Target, an MD-2-related lipid-recognition domain-containing protein from Calliphoridae: MFSKGQMIGFILMFICPNHIYSRVSFTSVACKNLDPSFCNIERCKLVAVSRDAKYMSLKAILLQPPVTDFELRIQIMKRANGWKPFLYDISVKCNFTKKLNPVTRLLWNTVKIFSNIKHDCPYDQTLETHNLTNAIIEDALSALPVPQGEYGFFTTWKAYNKTRATVNFFGIIL

Starting binder, a 113-residue nanobody: QVQLQESGGGLVQAGGSLRLSCAASGNTFGLSVMGWYRQAPGKEREFVAAIFNNGRTDYADSVKGRFTISRDNAKNTVYLQMNSLKPEDTAVYYCASLLTDYWGQGTQVTVSS

Computed backbone of the complex, before any changes:
Amino acid sequence: MFSKGQMIGFILMFICPNHIYSRVSFTSVACKNLDPSFCNIERCKLVAVSRDAKYMSLKAILLQPPVTDFELRIQIMKRANGWKPFLYDISVKCNFTKKLNPVTRLLWNTVKIFSNIKHDCPYDQTLETHNLTNAIIEDALSALPVPQGEYGFFTTWKAYNKTRATVNFFGIIL
Amino acid sequence: QVQLQESGGGLVQAGGSLRLSCAASGNTFGLSVMGWYRQAPGKEREFVAAIFNNGRTDYADSVKGRFTISRDNAKNTVYLQMNSLKPEDTAVYYCASLLTDYWGQGTQVTVSS
């Protein structure tokens, strides 16, 4: 069944990629709409494509456009005895692209790949993910050897000094 | 825990070159994103260059084409090769671990006209 050519091809497949590589398994996503007059969360779900492939599907419609004032709090948490802070607990406001460091620039560039969020304020459109797969996250993590474990991205979305929604993403880094 | 020690600063004439070194120790996560920042008198500390463990680099626009960041993982050392130096490059240069927010003590670079 296996020729020498097939065996050599198989071996080269294992030694050609020299990337350090983490695997990501999405476990859940949870959204709360705290102000239905400001936004409508149309989709907030984890979709299985196959046993090994999932993507996160999020869509929110802005009901009071244009949005010119927002604050997004991002809390990265790692599961231990309860959720414990890991790495970042940061807030991002309009004009955030002027203050990116190399790590936050990597994260911003990743967000632009999987969403229609591609610029600073203002926002006058539907906010939506596109193909937010584990593979996109794994590619971003190739630059950041994050320890194995269970993680949560807890995000709080404020606009005009009011909390309008929370969106929490959960996954495992293997 | 990350420990950083810069060296290689000094006085150089405009158009000249210097190579800064940052001897680093710490865990693999803490050393995975390393960078150089600089601070001129009366100014805020500003980003210069960064290098990720996988070799990816990032540069401030003001130094692109003139500065090159590199790392030697066997020596746990990060380098900043600074060519075509200008008086506005005069600053204290700090080595940093960007994921842990640990900083070295800095090394002075002075570029005379």
């Amino acid at each position: 069944m296996f020729s020498k050519g097939q065996m050599i091809g198989f071996i080269l497949m294992f030694i050609c990629p020299n990337h350090i590589y983490s695997r990501v398994s999405f476990t859940s996503v949870a959204c709360k709409n705290l102000d239905p007059s400001f936004c409508n969360i149309e989709r907030c779900k984890l979709v299985a494509v196959s046993r090994d492939a999932k993507y996160m599907s999020l869509k929110a419609i802005l009901l009071q456009p244009p949005v010119t004032d927002f604050e997004l709090r991002i809390q990265i948490m790692k599961r231990a005895n309860g959720w414990k802070p890991f790495l970042y607990d940061i807030s991002v406001k309009c004009n955030f692209t002027k203050k990116l460091n190399p790590v936050t620039r990597l994260l911003w560039n990743t967000v632009k790949i999987f969403s229609n969020i591609k610029h600073d304020c203002p926002y006058d459109q539907t906010l939506e993910t596109h193909n937010l797969t584990n593979a996109i996250i794994e590619d971003a993590l190739s630059a950041l050897p994050v320890p194995q474990g269970e993680y949560g991205f807890f995000t709080t979305w404020k606009a005009y000094n009011k909390t309008r929604a929370t969106v929490n993403f959960f996954g495992i880094i293997l | 825990q990350v420990q950083l020690q810069e060296s290689g600063g000094g006085l150089v004439q405009a158009g000249g070159s210097l190579r800064l070194s940052c001897a680093a120790s710490g865990n693999t996560f803490g050393l995975s994103v390393m960078g150089w920042y600089r601070q001129a008198p009366g100014k805020e500390r500003e980003f210069v260059a960064a290098i990720f463990n996988n070799g990816r680099t990032d540069y401030a626009d003001s130094v692109k084409g003139r500065f090159t960041i590199s790392r030697d993982n066997a020596k746990n050392t990060v380098y900043l090769q600074m060519n075509s130096l200008k008086p506005e490059d005069t600053a204290v240069y700090y080595c940093a671990s960007l994921l842990t927010d640990y900083w070295g003590q800095g090394t002075q670079v002075t570029v005379s006209s």

The target site combined a helical patch (P102, V103, R105) with largely nonpolar loops, including F86 to Y88 and A143 to P147. At the start, binder F47, A50, F52 and L98 gathered around target P102, binder F29 and L99 lay against target L87, and binder D58 formed a salt bridge with target R105. All structures and binding outcomes here were computed, not measured.

The first step changed R to Y at position 56 and D to N at position 58, both in CDR2, and the predicted interaction suffered badly. Binder R56 had only grazed target L106 and N109, whereas D58 had paired with target R105. The variant could not be placed reliably, perhaps because the charge pair was gone, though neither mutation was tested alone.

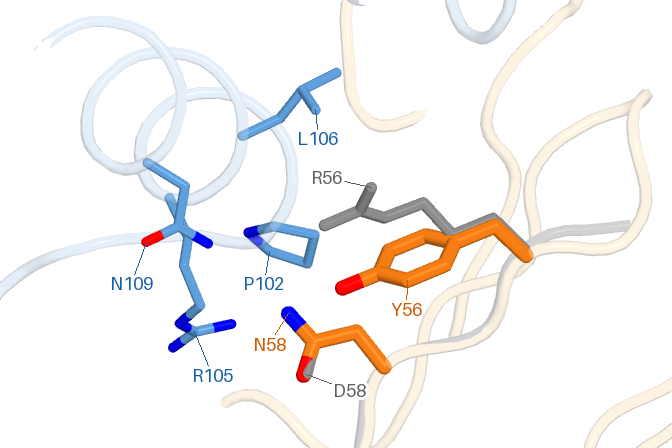
R to Y at position 56 and D to N at position 58, overlaid on the parent pose near target R105, L106 and N109, with old side chains gray, new ones orange and target residues blue. Each close-up shows one of several predicted models, with close polar atoms joined by dashes; the description keeps to bonds found in a majority of the models.

With D to R at position 58 alone, affinity was expected to fall sharply. No dependable binding arrangement emerged. Arginine put a positive charge where an acid had faced target R105, probably turning attraction into repulsion.

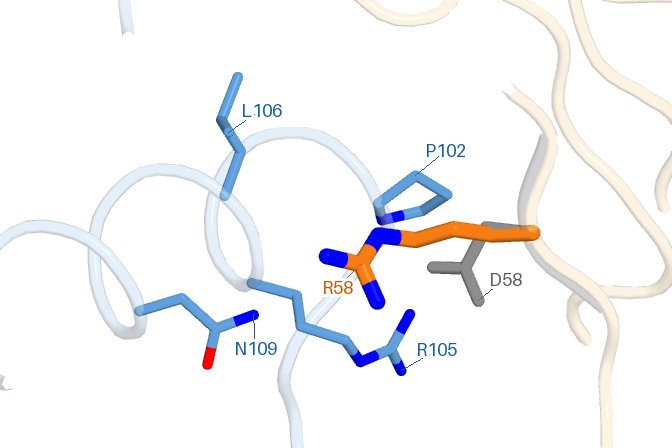
D to R at position 58, overlaid on the parent pose near target P102 and R105.

Benchmarked against the parent sequence, L to R at position 99 in CDR3 ranked far lower for predicted binding. The leucine had rested on target L87, and the variant found no convincing position. A charged group likely suited this greasy surface poorly.

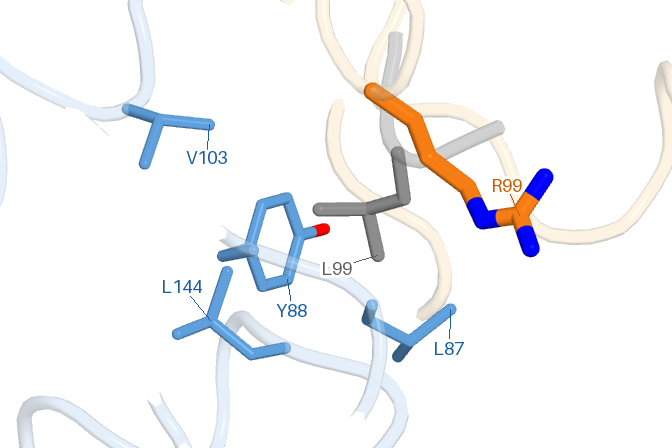
L to R at position 99, with target L87, Y88, V103 and L144.

Changing F to V at position 52 and D to S at position 58 rendered the modelled binder much less potent. Binder F52, in CDR2, had spanned target P102, A143 and L144. Valine has less reach and serine cannot form the salt bridge, so either loss could explain the variant's uncertain placement.

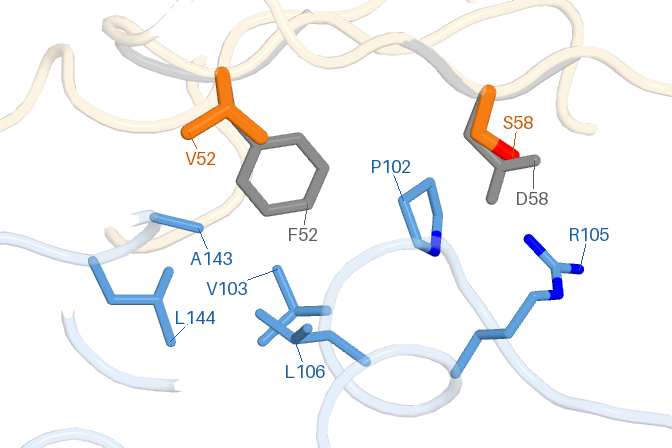
F to V at position 52 and D to S at position 58, overlaid on the parent pose near target P102, R105, A143 and L144.

For S to T at position 32 with L to P at position 99, the predicted binding outlook was negative. Binder S32, in CDR1, had met target P145, and L99 had met target L87. Threonine adds a branch and proline restricts the backbone, but without a trustworthy pose the cause stayed open.

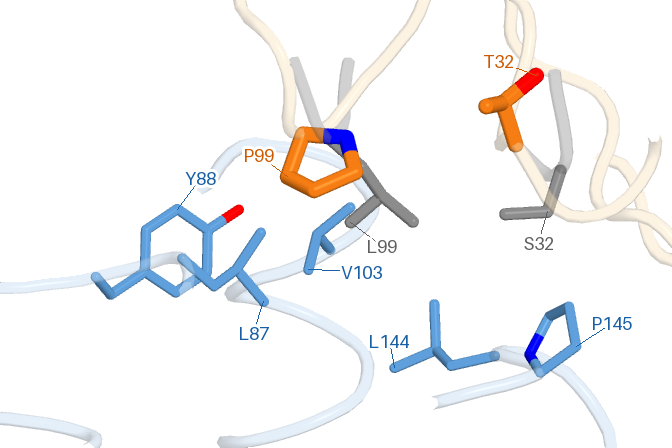
S to T at position 32 and L to P at position 99, overlaid on the parent pose near target L87 and P145.

L to Y at position 98, in CDR3, was computed to be favorable for binding. Both side chains lay against target P102, and the binder shifted on the target. Aromatic rings often stack well on proline, which may explain the gain. This variant replaced the starting binder as the parent sequence.

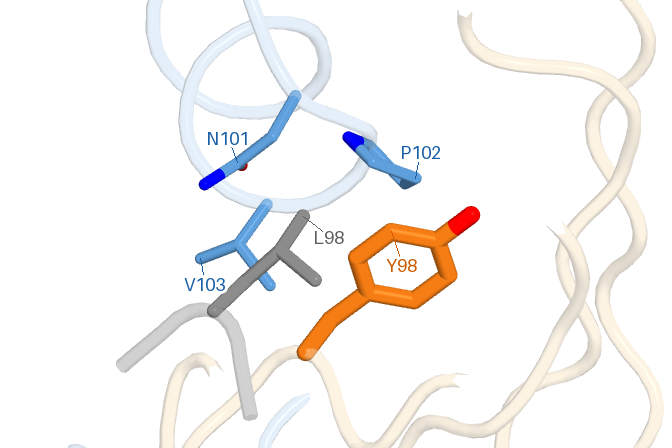
L to Y at position 98, with target N101, P102 and V103.

When F to Y at position 29 was paired with Y to L at position 98, the predicted interaction suffered. Binder F29, in CDR1, had only brushed target P145 in the parent, while Y98 had covered target P102. The variant had no reliable pose. Undoing the earlier gain was a plausible cause, although the new hydroxyl at 29 may have contributed.

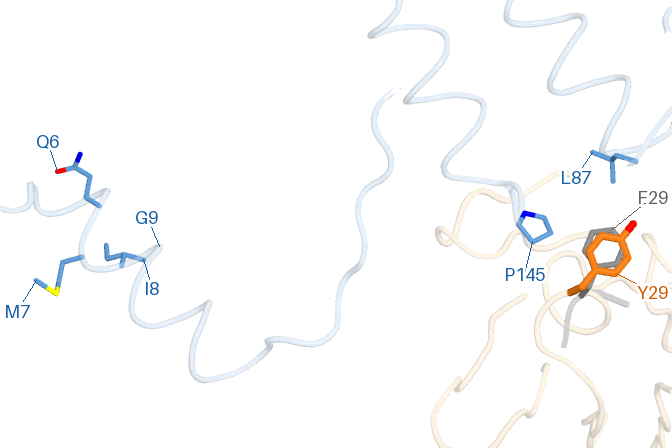
F to Y at position 29, with target L87, P145 and Q6 to G9.

With V to L at position 33 in CDR1 and T to I at position 100 in CDR3, affinity was expected to increase. Binder V33 had touched target V103, whereas L33 met target P102. Binder I100 just reached target Y88, where threonine had lacked a steady partner. The pose shifted, bringing binder D101 onto target Y88, while binder F52 left target P102 and binder L99 left target V103 and P145. The larger nonpolar side chains may have seated the binder better, but neither could be credited alone. Both were carried forward.

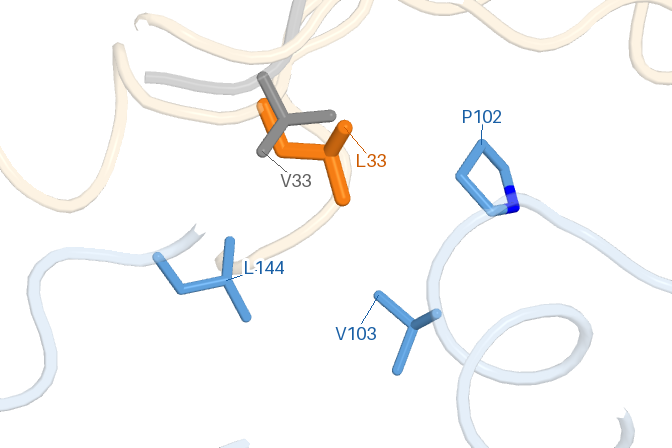
V to L at position 33, with target P102, V103 and L144.

Against this parent sequence, Y to L at position 98 alone ranked far lower for predicted binding. Leucine still reached target P102, and binder F29 picked up target P147, but binder L33 lost target P102 and binder D58 no longer packed against target R105. The tyrosine therefore seemed to help hold the surrounding interface in place.

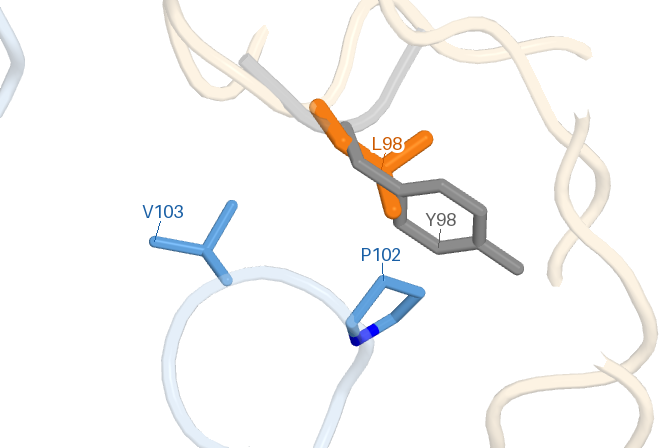
Y to L at position 98, with target P102 and V103.

Two CDR2 mutations, A to V at position 50 and R to W at position 56, made the modelled binder much less potent. Valine kept the contact with target P102, and tryptophan pressed on target A143, which arginine had only skimmed. Hydrogen bonds appeared from binder N53 to target A143 and binder Y98 to target Y88. However, binder L33 lost target P102, and binder F52 traded target L144 for L106. The extra bulk may have displaced more useful packing.

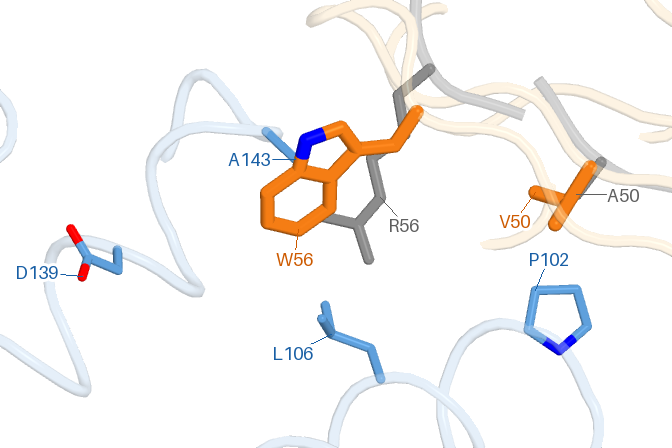
A to V at position 50 and R to W at position 56, with target P102, L106 and A143.

For F to Y at position 29 with F to K at position 52, the computed binding outlook was strongly negative. Binder F29 had lain on target F86 and L87, and F52 on target A143 and L144. Both mutations added polarity at nonpolar contacts, possibly why no credible pose remained.

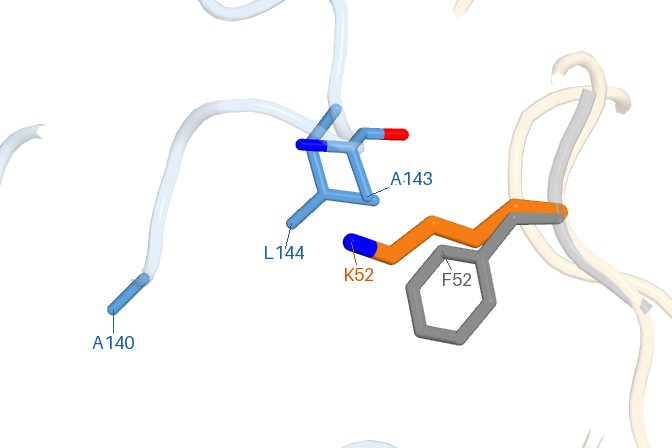
F to K at position 52, overlaid on the parent pose near target A140, A143 and L144.

Y to F at position 59 with L to Y at position 99 was predicted to be highly unfavorable for binding. Binder Y59, in CDR2, had scarcely reached target R105, while L99 now sat against target L144. The variant's placement was uncertain, and tyrosine may have been too bulky for the leucine's space.

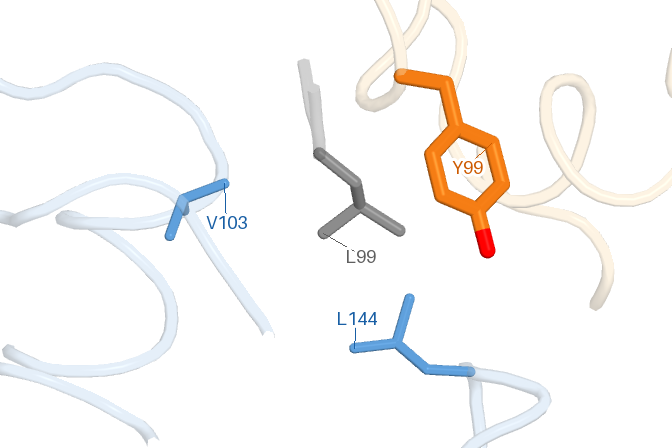
L to Y at position 99, overlaid on the parent pose near target V103 and L144.

After S to Y at position 32 and L to S at position 99, the modelled interaction suffered greatly. No pose could be trusted. A large ring might have crowded target P145, while serine would have removed nonpolar cover from target L144.

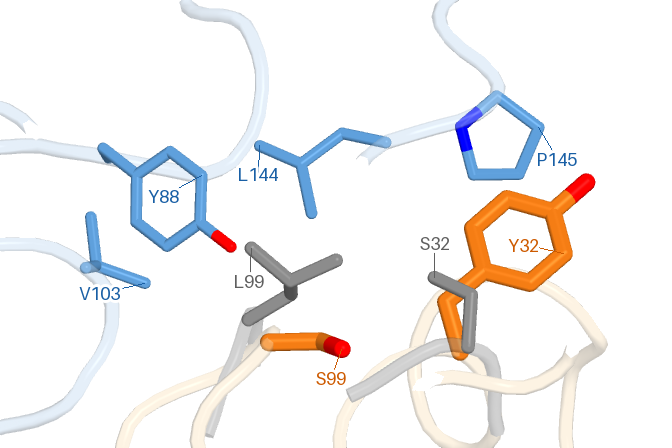
S to Y at position 32 and L to S at position 99, with target Y88, V103, L144 and P145.

With F to L at position 29 and F to I at position 52, affinity was expected to drop steeply. Binder L29 kept target F86 but exchanged L87 for P145, and binder I52 kept target A143 but lost L144. Both replacements were hydrophobic, suggesting that ring size or shape mattered at one or both positions.

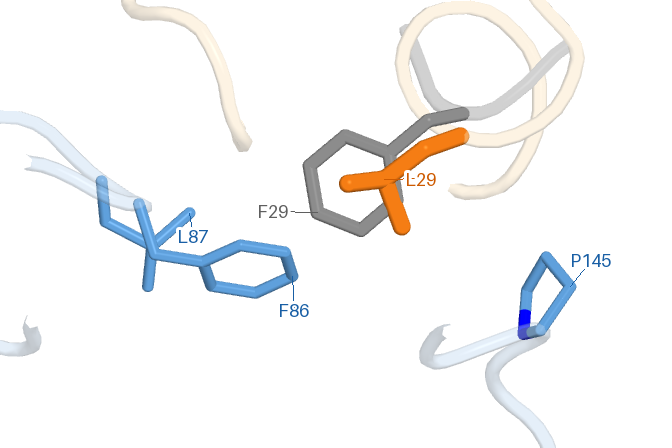
F to L at position 29, with target F86, L87 and P145.

Compared with the parent sequence, D to E at position 58 plus D to N at position 101 ranked higher for predicted binding. Binder E58 kept the salt bridge to target R105, though not aspartate's packing against it. Binder N101, in CDR3, stayed on target Y88. A longer acid or a neutral amide beside the ring might have helped, but the contacts did not explain the gain. Both mutations joined the parent sequence.

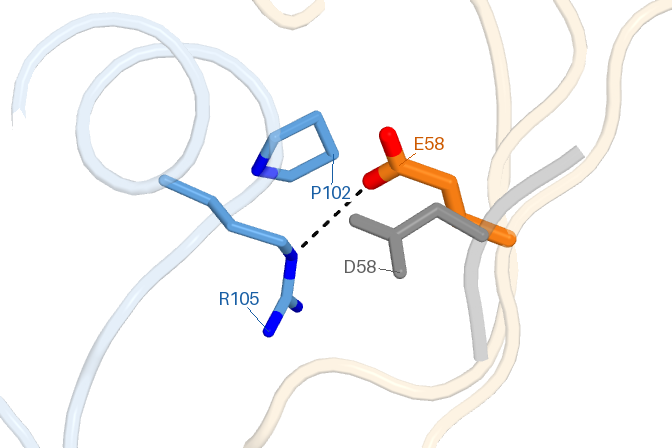
D to E at position 58, with target P102 and R105.

N to L at binder position 101 was computed to be very unfavorable for binding. Leucine met target Y88 just as asparagine had, so the contacts offered no explanation. The position may prefer a polar side chain.

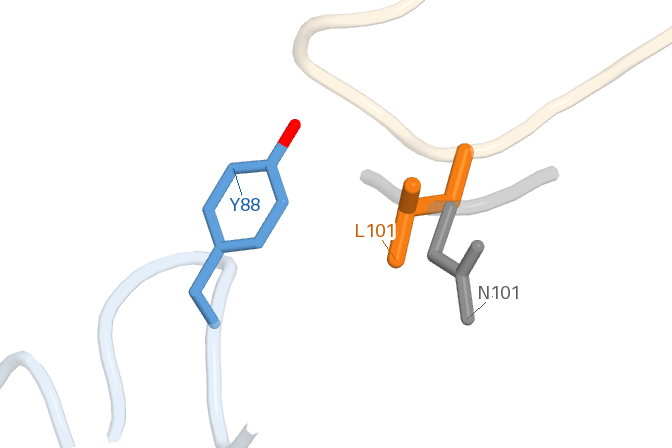
N to L at position 101, with target Y88.

The best design carried V to L at position 33, D to E at position 58, L to Y at position 98, T to I at position 100 and D to N at position 101. Its predicted binding ranked far above the start, with moderate confidence in the modelled interface.

Final binder: QVQLQESGGGLVQAGGSLRLSCAASGNTFGLSLMGWYRQAPGKEREFVAAIFNNGRTEYADSVKGRFTISRDNAKNTVYLQMNSLKPEDTAVYYCASYLINYWGQGTQVTVSS

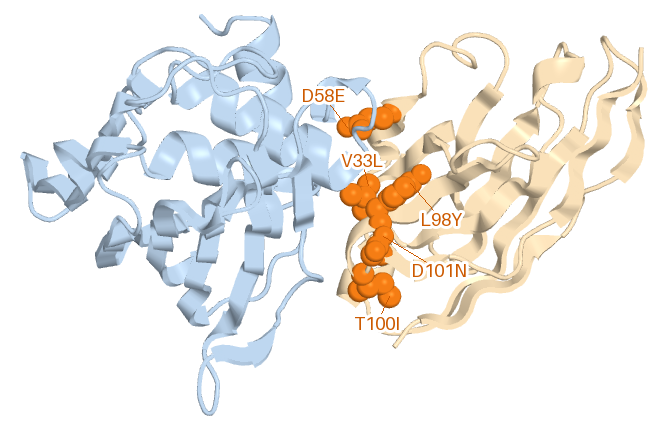
The whole final complex, with the target pale blue, the binder pale orange and side chains that differ from the start as orange spheres.

Overall, the predictions favored a binder that surrounded target P102 with L33, F47, A50 and especially an aromatic Y98, and that offered target R105 an acid at position 58. Along the target loops, they favored phenylalanines at binder positions 29 and 52, a small serine at 32 beside target P145, leucine at 99, and a polar residue at 101 against target Y88. Single mutations argued against arginine at 58 or 99 and leucine at 98 or 101. Paired mutations argued more tentatively against neutralizing 58, replacing either phenylalanine, or adding bulk at 32, 50 or 56.